User: How does a small protein grip a patch of thioredoxin made mostly of prolines and other nonpolar side chains, where exposed backbone offers much of the scope for hydrogen bonding?

The target, an archaeal thioredoxin, is: MADVNDDNFKEEVTEKSEEMPVLVDFWAPWCPPCLMLAPVLEEAVEEFKNKLLLIKANTNECRITSNEYKVSAIPNVKLFKNGKVISEFLGFKTKEQIIKWLKEKL

The starting minibinder is: DEESEEERLFRRLYRRFLRRLRRAAEENGDPPPEGQNEEQVEGILGDRELFLRFLELMYEFYRKNGYERNAEVAREMIEEVRAEEQ

Predicted structure:
């Protein structure tokens, strides 16, 4: 599980998404739905093995990035591919919902 | 799209929970959850077990961070939800 901040977001997400899709979990420690989502998201991503990278962005440490990508509510999960957000969702989702969503987008 | 009677109940309890947290913040400086709106918890409010788990996480977080008033609010809400099990 890798965390990013405003200083390394471009390198760890945008640039890496040129090589492999990057799933970014925008969260905060005060956000119980975020805390519930994190392990579910990890389990869902394991179904994709090495075809997808999961990264966490704590909005308290990624304020500039969060504003740039218009993260106004959390949890917000964004899928990056080739340097761009190609899909996203807001709020808690089940493992099955996440897997279905990823299969449709990847 | 359509909300069940159970979802309406848990939505009412969630709104009550938020009001109590806001009151605790005003009186004691304990923070309410940041960025909360009903969309963030929508999938949780439709499932009793998920709602209880959400409240338990809130309780654990508040206890660990010394927000004792918020923790008590969460514990009381857990008890209220469990009382609605009938």
């Amino acid at each position: 599980m890798a965390d990013v901040n405003d200083d390394n977001f471009k390198e760890e997400v945008t640039e890496k998404s040129e090589e492999m899709p990057v799933l970014v979990d925008f969260w905060a420690p005060w956000c119980p739905p975020c805390l519930m989502l994190a392990p579910v998201l990890e389990e869902a991503v394991e179904e994709f093995k090495n075809k997808l990278l999961l990264i966490k962005a704590n909005t308290n440490e990624c304020r500039i990035t969060s504003n740039e990508y218009k993260v106004s509510a959390i949890p917000n999960v964004k899928l990056f591919k080739n340097g761009k957000v190609i899909s996203e969702f807001l709020g808690f989702k089940t493992k099955e919902q996440i897997i279905k969503w990823l299969k449709e987008k990847l | 799209d359509e909300e069940s009677e159970e979802e309406r109940l848990f939505r009412r309890l969630y709104r009550r929970f938020l009001r109590r947290l806001r009151r605790a913040a005003e009186e004691n400086g304990d923070p309410p959850p940041e960025g909360q709106n009903e969309e963030q918890v929508e999938g949780i409010l439709g499932d009793r077990e998920l709602f209880l788990r959400f409240l338990e996480l809130m309780y654990e977080f508040y206890r660990k961070n010394g927000y004792e008033r918020n923790a008590e609010v969460a514990r009381e809400m857990i008890e209220e939800v469990r009382a609605e099990e009938q």

Reply: It has to fit the nonpolar surface without burying polar groups unpaired. Target Pro32, Pro33, Leu35 and Met36 lie in a helix, Leu90 in a strand, and Trp30, Cys31, Ile74 and Phe92 in loops. All structures and binding outcomes here are computed, not measured.

User: Say the first trial gives the binder phenylalanine in place of Gln40, glutamate in place of Phe54 and isoleucine in place of Phe61. Gln40 hydrogen-bonds to target Ile74's backbone, Phe54 touches target Pro32, Pro33 and Met36, and Phe61 meets target Pro29 and Trp30. Predicted gain, loss or no real change?

Reply: Loss, and no reliable docking emerges. Removing a hydrogen bond and putting charge against nonpolar surface could both contribute. The starting design remains the running best.

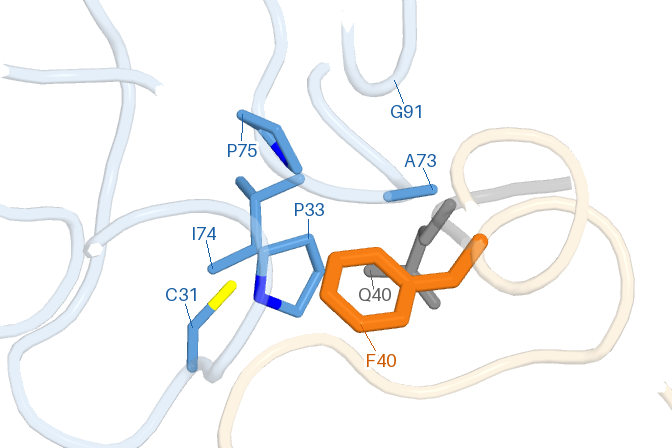
Phenylalanine in place of binder Gln40 near target Ile74 and Pro75, with the old side chain gray, the new one orange and target residues blue. Here and below, any dashes link polar atoms that lie close in one sampled model; a bond that most other predictions lack is treated as absent in the text.

User: Binder Gln36, in a loop, only grazes target Trp30, Cys31, Pro32 and Pro33. How does phenylalanine in its place alter predicted recognition?

Reply: Recognition improves greatly, making this the running best. The ring settles against those same residues, and binder Gln40 gains contact with target Leu90. A broad nonpolar face probably suits this patch better than an amide.

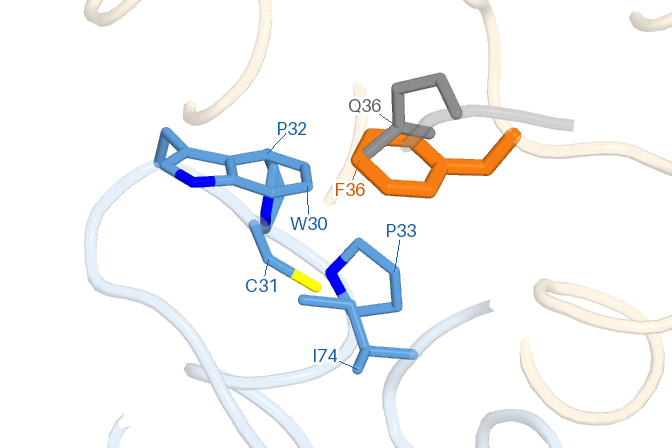
Phenylalanine in place of binder Gln36, beside target Trp30, Cys31, Pro32 and Pro33.

User: Binder Gln40 now hydrogen-bonds to the backbone of target Ile74 and Phe92, Leu57 touches target Pro32 and Met36, and Phe61 touches target Trp30. Do isoleucine in place of Gln40, arginine in place of Leu57 and leucine in place of Phe61 leave predicted binding intact?

Reply: No, they impair it severely, leaving the binder's placement uncertain. Isoleucine cannot make a side-chain hydrogen bond, and arginine brings charge to a greasy surface, but neither is tested alone.

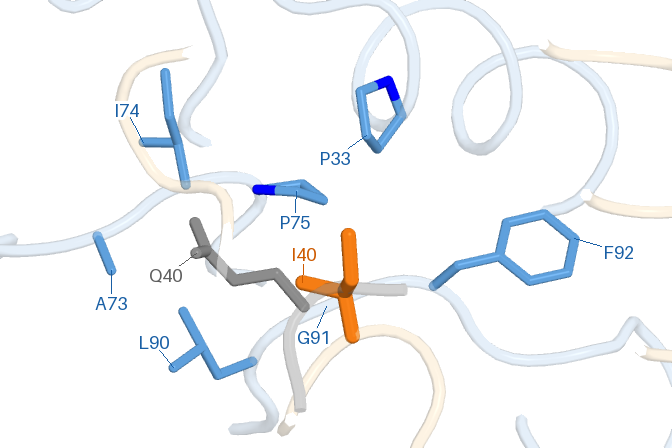
Isoleucine in place of binder Gln40, near target Ile74, Leu90 and Phe92.

User: True or false: compared with the running best, serine in place of binder Gln40, which also touches target Leu90, changes predicted binding very little.

Reply: True. Serine keeps both hydrogen bonds, though the Leu90 contact goes, as does binder Phe36's contact with target Trp30. Hydrogen bonding seems to matter more here than length. The running best keeps Gln40.

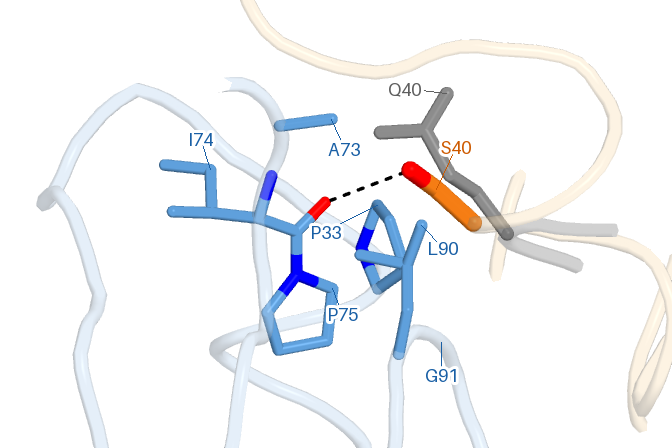
Serine in place of binder Gln40, near target Ile74 and Leu90.

User: Binder Ile44, on the second helix, lies against target Pro33, Met36 and Phe92. State whether arginine in its place is predicted to be favourable or unfavourable.

Reply: Strongly unfavourable, with no dependable bound arrangement. That nonpolar cluster probably has nothing to compensate a buried charge. Ile44 stays.

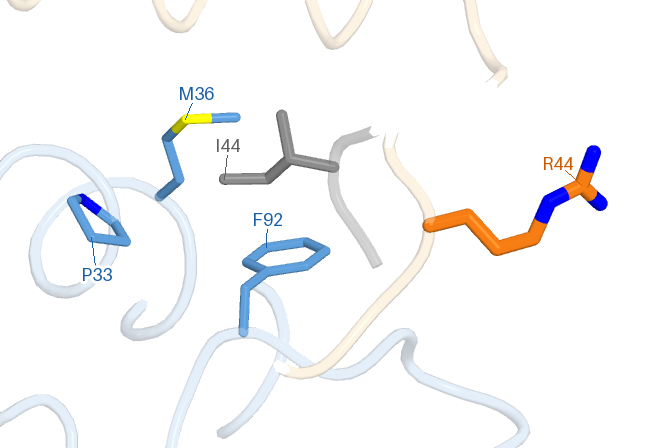
Arginine in place of binder Ile44, laid onto the earlier design's pose beside target Pro33, Met36 and Phe92.

User: Say the binder gets alanine in place of Phe36, and tyrosine in place of both Leu50 and Phe54. Phe36 covers target Trp30 through Pro33, Leu50 touches target Met36 and Phe92, and Phe54 spans both target prolines and Met36. Predicted gain, loss or no real change?

Reply: Loss. Ala36 makes no lasting contact. Tyr50 keeps leucine's partners, while Tyr54 holds the prolines but loses target Met36. Removing the ring at 36 is a plausible cause, though the tyrosines may contribute.

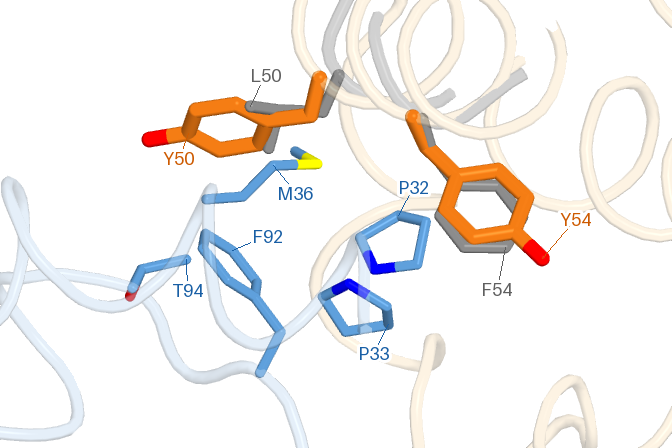
Tyrosines in place of binder Phe54 and Leu50, near target Pro32, Pro33, Met36 and Phe92.

User: How do leucine in place of Phe36, methionine in place of Ile44 and phenylalanine in place of Leu50 alter predicted recognition? Between them, these binder residues cover the target's Trp30 loop, prolines, Met36 and Phe92.

Reply: Recognition worsens sharply, and no trustworthy complex results. All the replacements are nonpolar, so shape presumably matters too, but this trial cannot single out a mutation.

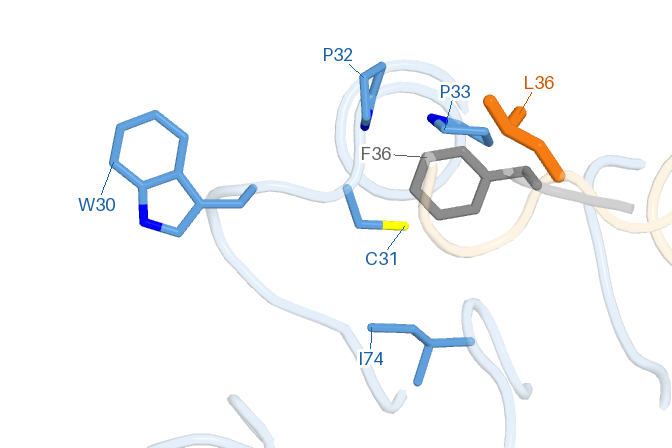
Leucine in place of binder Phe36, near target Trp30, Cys31, Pro32 and Pro33.

User: Does lysine in place of binder Phe36, the ring over target Trp30 through Pro33, leave predicted binding intact?

Reply: No, it impairs binding. Lysine finds no stable partner on the target, probably because its charged tip prefers water to this patch. Phe36 stays.

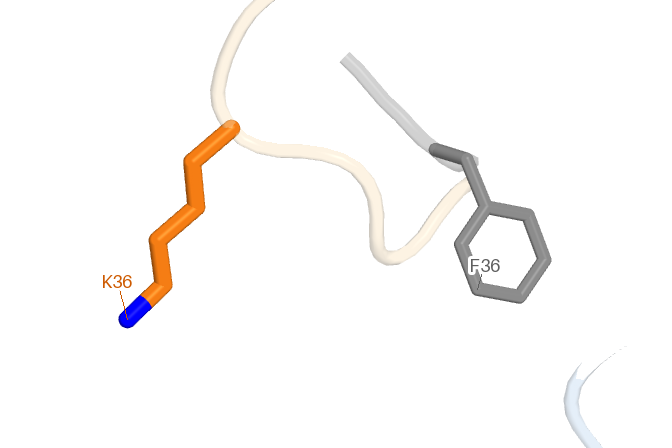
Lysine in place of binder Phe36, with the old binder laid onto the new pose and no target residue close enough to draw.

User: Binder Phe61, on the third helix, touches target Trp30. True or false: leucine in its place changes predicted binding very little.

Reply: False; binding is predicted to improve. Leucine keeps Trp30 and also reaches target Pro32, perhaps because a smaller, branched side chain fits between them better than a flat ring. Leu61 joins Phe36 in the running best.

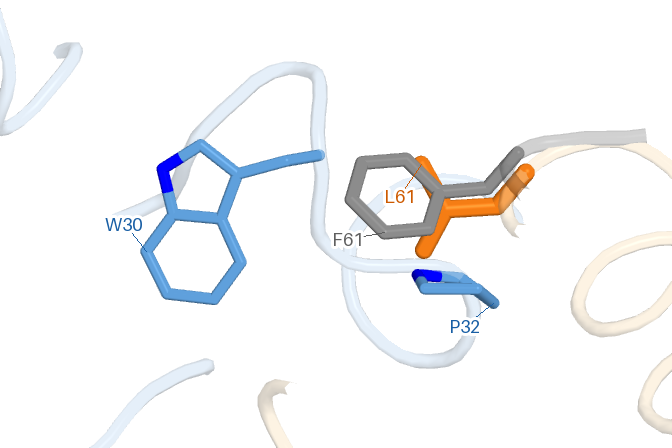
Leucine in place of binder Phe61, beside target Trp30 and Pro32.

User: Binder Met58 rests on target Pro32. State whether serine in its place is predicted to be favourable or unfavourable.

Reply: Strongly unfavourable. Serine hardly reaches Pro32, binder Phe36 loses target Cys31, and binder Val41 loses target Pro33. Methionine's long nonpolar chain may support the surrounding packing as well as its own contact.

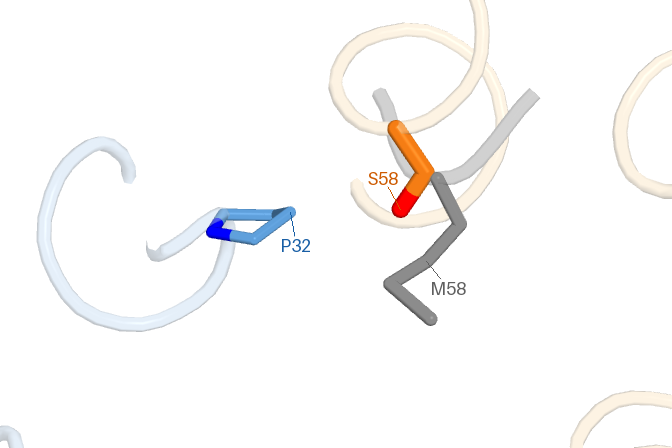
Serine in place of binder Met58, beside target Pro32.

User: Say the only mutation is leucine in place of binder Phe36, which sits on target Trp30 through Pro33. Predicted gain, loss or no real change?

Reply: No real change. Leucine touches only target Pro32, but binder Pro31, Pro32 and Pro33 now engage target Trp30, including through backbone hydrogen bonds. That may offset contacts lost elsewhere. So an aromatic ring seems dispensable, and the earlier failure involving Leu36 more likely reflects its companions or the combination. The running best keeps Phe36.

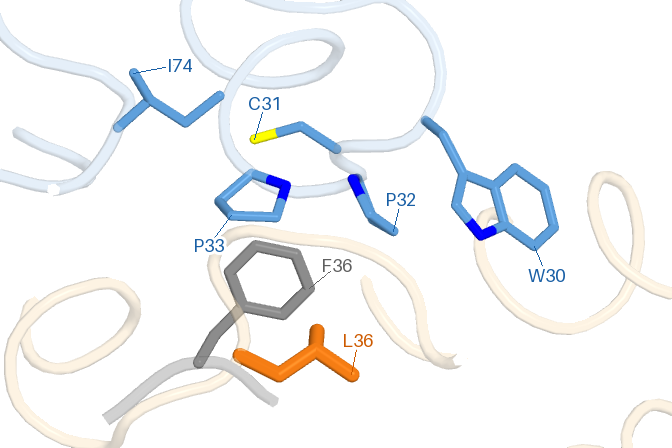
Leucine in place of binder Phe36, with target Trp30, Cys31, Pro32 and Pro33.

User: How do asparagine in place of binder Gly35 and serine in place of both Gln40 and Met58 alter predicted recognition? Gly35 has no steady contact, Gln40 bonds to target Ile74 and Phe92, and Met58 touches target Pro32.

Reply: Recognition worsens. Asn35 meets target Ala73 and Ile74, but Ser40 keeps only the Ile74 bond, Ser58 scarcely reaches Pro32, and binder Phe36 and Val41 lose contacts. Ser58 is the likeliest cause, given its effect alone.

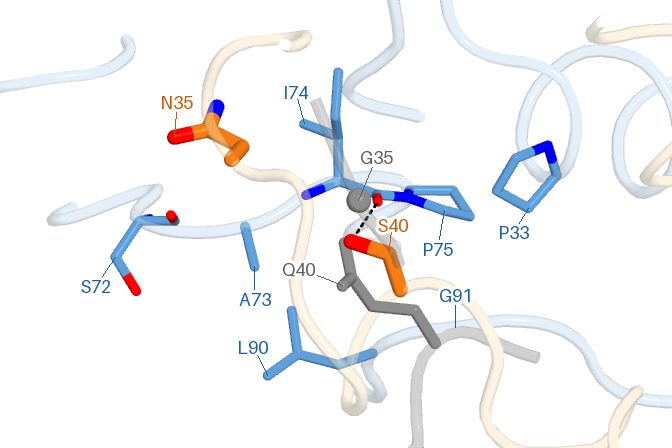
Serine in place of binder Gln40 and asparagine in place of Gly35, near target Ala73 and Ile74.

User: Does tyrosine in place of binder Leu61, which touches target Trp30 and Pro32, leave predicted binding intact?

Reply: No, it impairs binding. Like phenylalanine, tyrosine touches Trp30 but misses Pro32, which again suggests that a ring fits this spot less well. Leu61 stays.

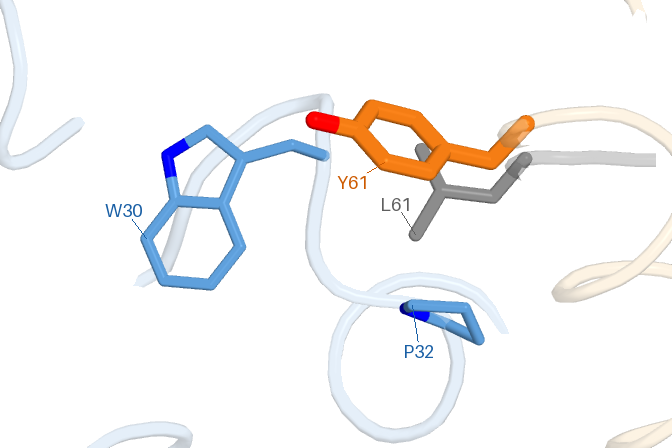
Tyrosine in place of binder Leu61, beside target Trp30 and Pro32.

User: Binder Arg53 leans on target Met36. True or false: lysine in its place changes predicted binding very little.

Reply: True. Lysine keeps the contact, probably because either residue can offer a hydrocarbon stem while its charge stays in water. The running best is unchanged.

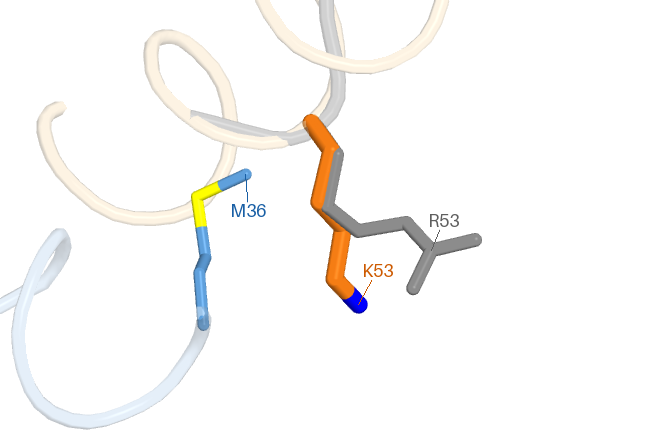
Lysine in place of binder Arg53, beside target Met36.

User: Binder Glu34 touches target Trp30, Glu42 brushes target Lys93, and Leu57 touches target Pro32 and Met36. State whether lysine in place of Glu34, glycine in place of Glu42 and phenylalanine in place of Leu57 are together predicted to be favourable or unfavourable.

Reply: Neither; they look neutral and are not kept. Lys34 still meets Trp30, Gly42 skims target Phe92, and Phe57 adds target Leu35, while binder Val41 loses target Pro33. These positions may be tolerant, or the effects may cancel.

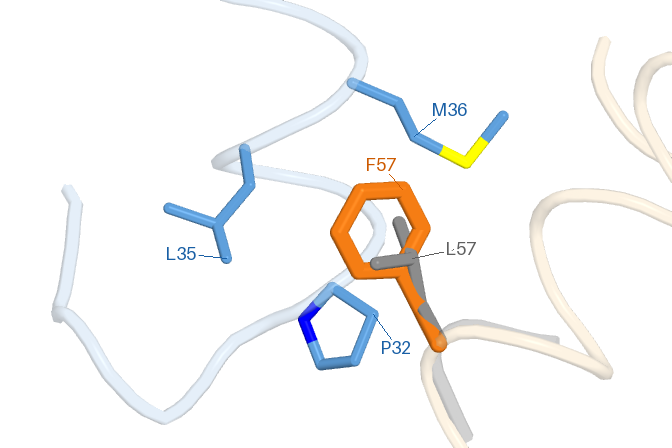
Phenylalanine in place of binder Leu57, near target Pro32, Leu35 and Met36.

User: Say the binder gets serine in place of Gln40, arginine in place of Asn65 and isoleucine in place of Val73. Gln40 bonds to target Ile74 and Phe92 and touches Leu90; the others have no steady target contact. Predicted gain, loss or no real change?

Reply: Gain, and all three enter the running best. Ser40 keeps both bonds, Arg65 just reaches target Trp30, and Ile73 makes no steady contact. Binder Gly35 gains a backbone hydrogen bond with target Ile74, while binder Phe54 loses target Met36. The new bond may help, but Ser40 alone was neutral earlier, and no single mutation can take the credit.

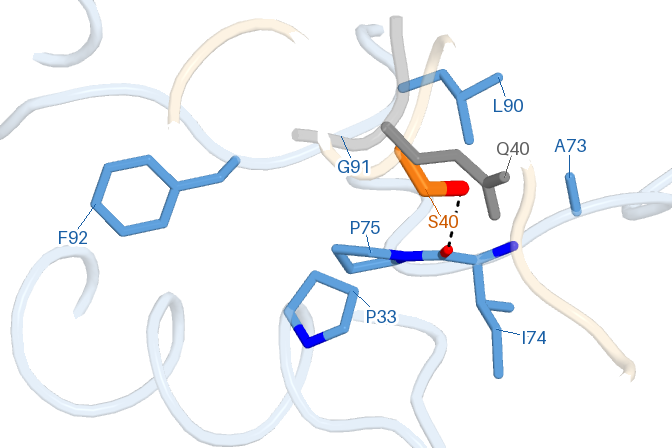
Serine in place of binder Gln40, near target Ile74, Leu90 and Phe92.

User: Binder Leu45, on the second helix, has no steady target contact. How does valine in its place alter predicted recognition?

Reply: Recognition worsens greatly. Valine makes no contact either, so direct packing cannot explain it. Binder Ser40's backbone bond to target Phe92 gives way to one from binder Glu42, and binder Val41 loses target Pro33. Valine, shorter and less suited to helices, may shift this helix.

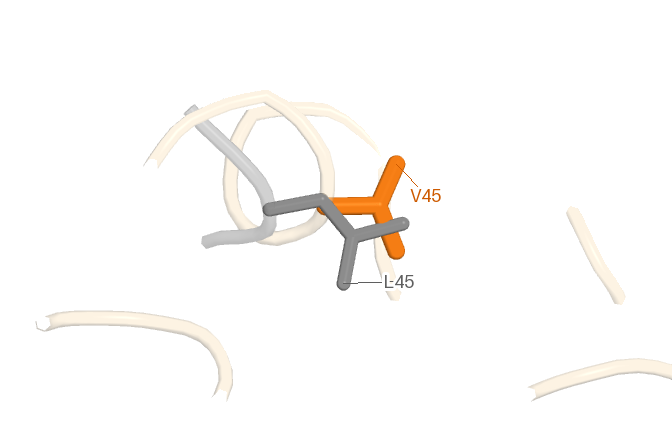
Valine in place of binder Leu45, with no target residue close enough to draw.

User: Which design comes out best overall?

Reply: The one carrying Phe36, Ser40, Leu61, Arg65 and Ile73, which has a confidently modelled interface and is predicted to bind far better than the start.

Its sequence is: DEESEEERLFRRLYRRFLRRLRRAAEENGDPPPEGFNEESVEGILGDRELFLRFLELMYELYRKRGYERNAEIAREMIEEVRAEEQ

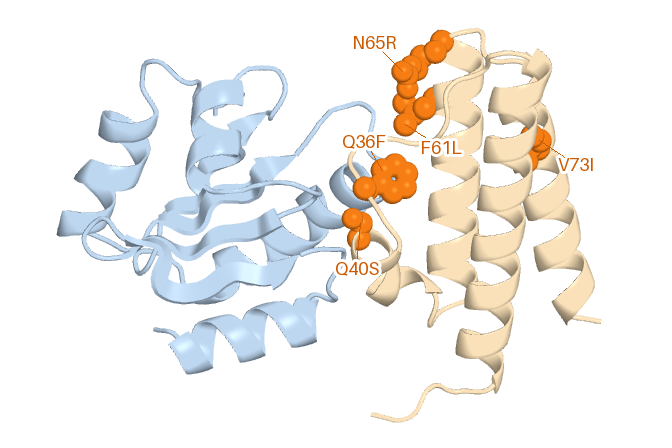
The whole final complex, with the target pale blue, the binder pale orange and side chains that differ from the start as orange spheres.

User: What does this target want from a binder?

Reply: The predictions favour well-fitted nonpolar side chains around target Pro32, Pro33 and Met36. That means phenylalanine or leucine at binder position 36, methionine at 58, and leucine at 61, bridging target Trp30 and Pro32. Binder Val41, Ile44, Leu50, Phe54 and Leu57 complete that surface, while arginine and lysine serve equally at 53.

Beside this patch, they favour hydrogen bonds to the backbone of target Ile74 and Phe92, made by serine or glutamine at binder position 40, with binder Gly35 adding another to Ile74.

They disfavour positive charge at binder positions 36 and 44, serine at 58, aromatic rings at 61, and valine in place of Leu45, even though that leucine makes no steady contact with the target.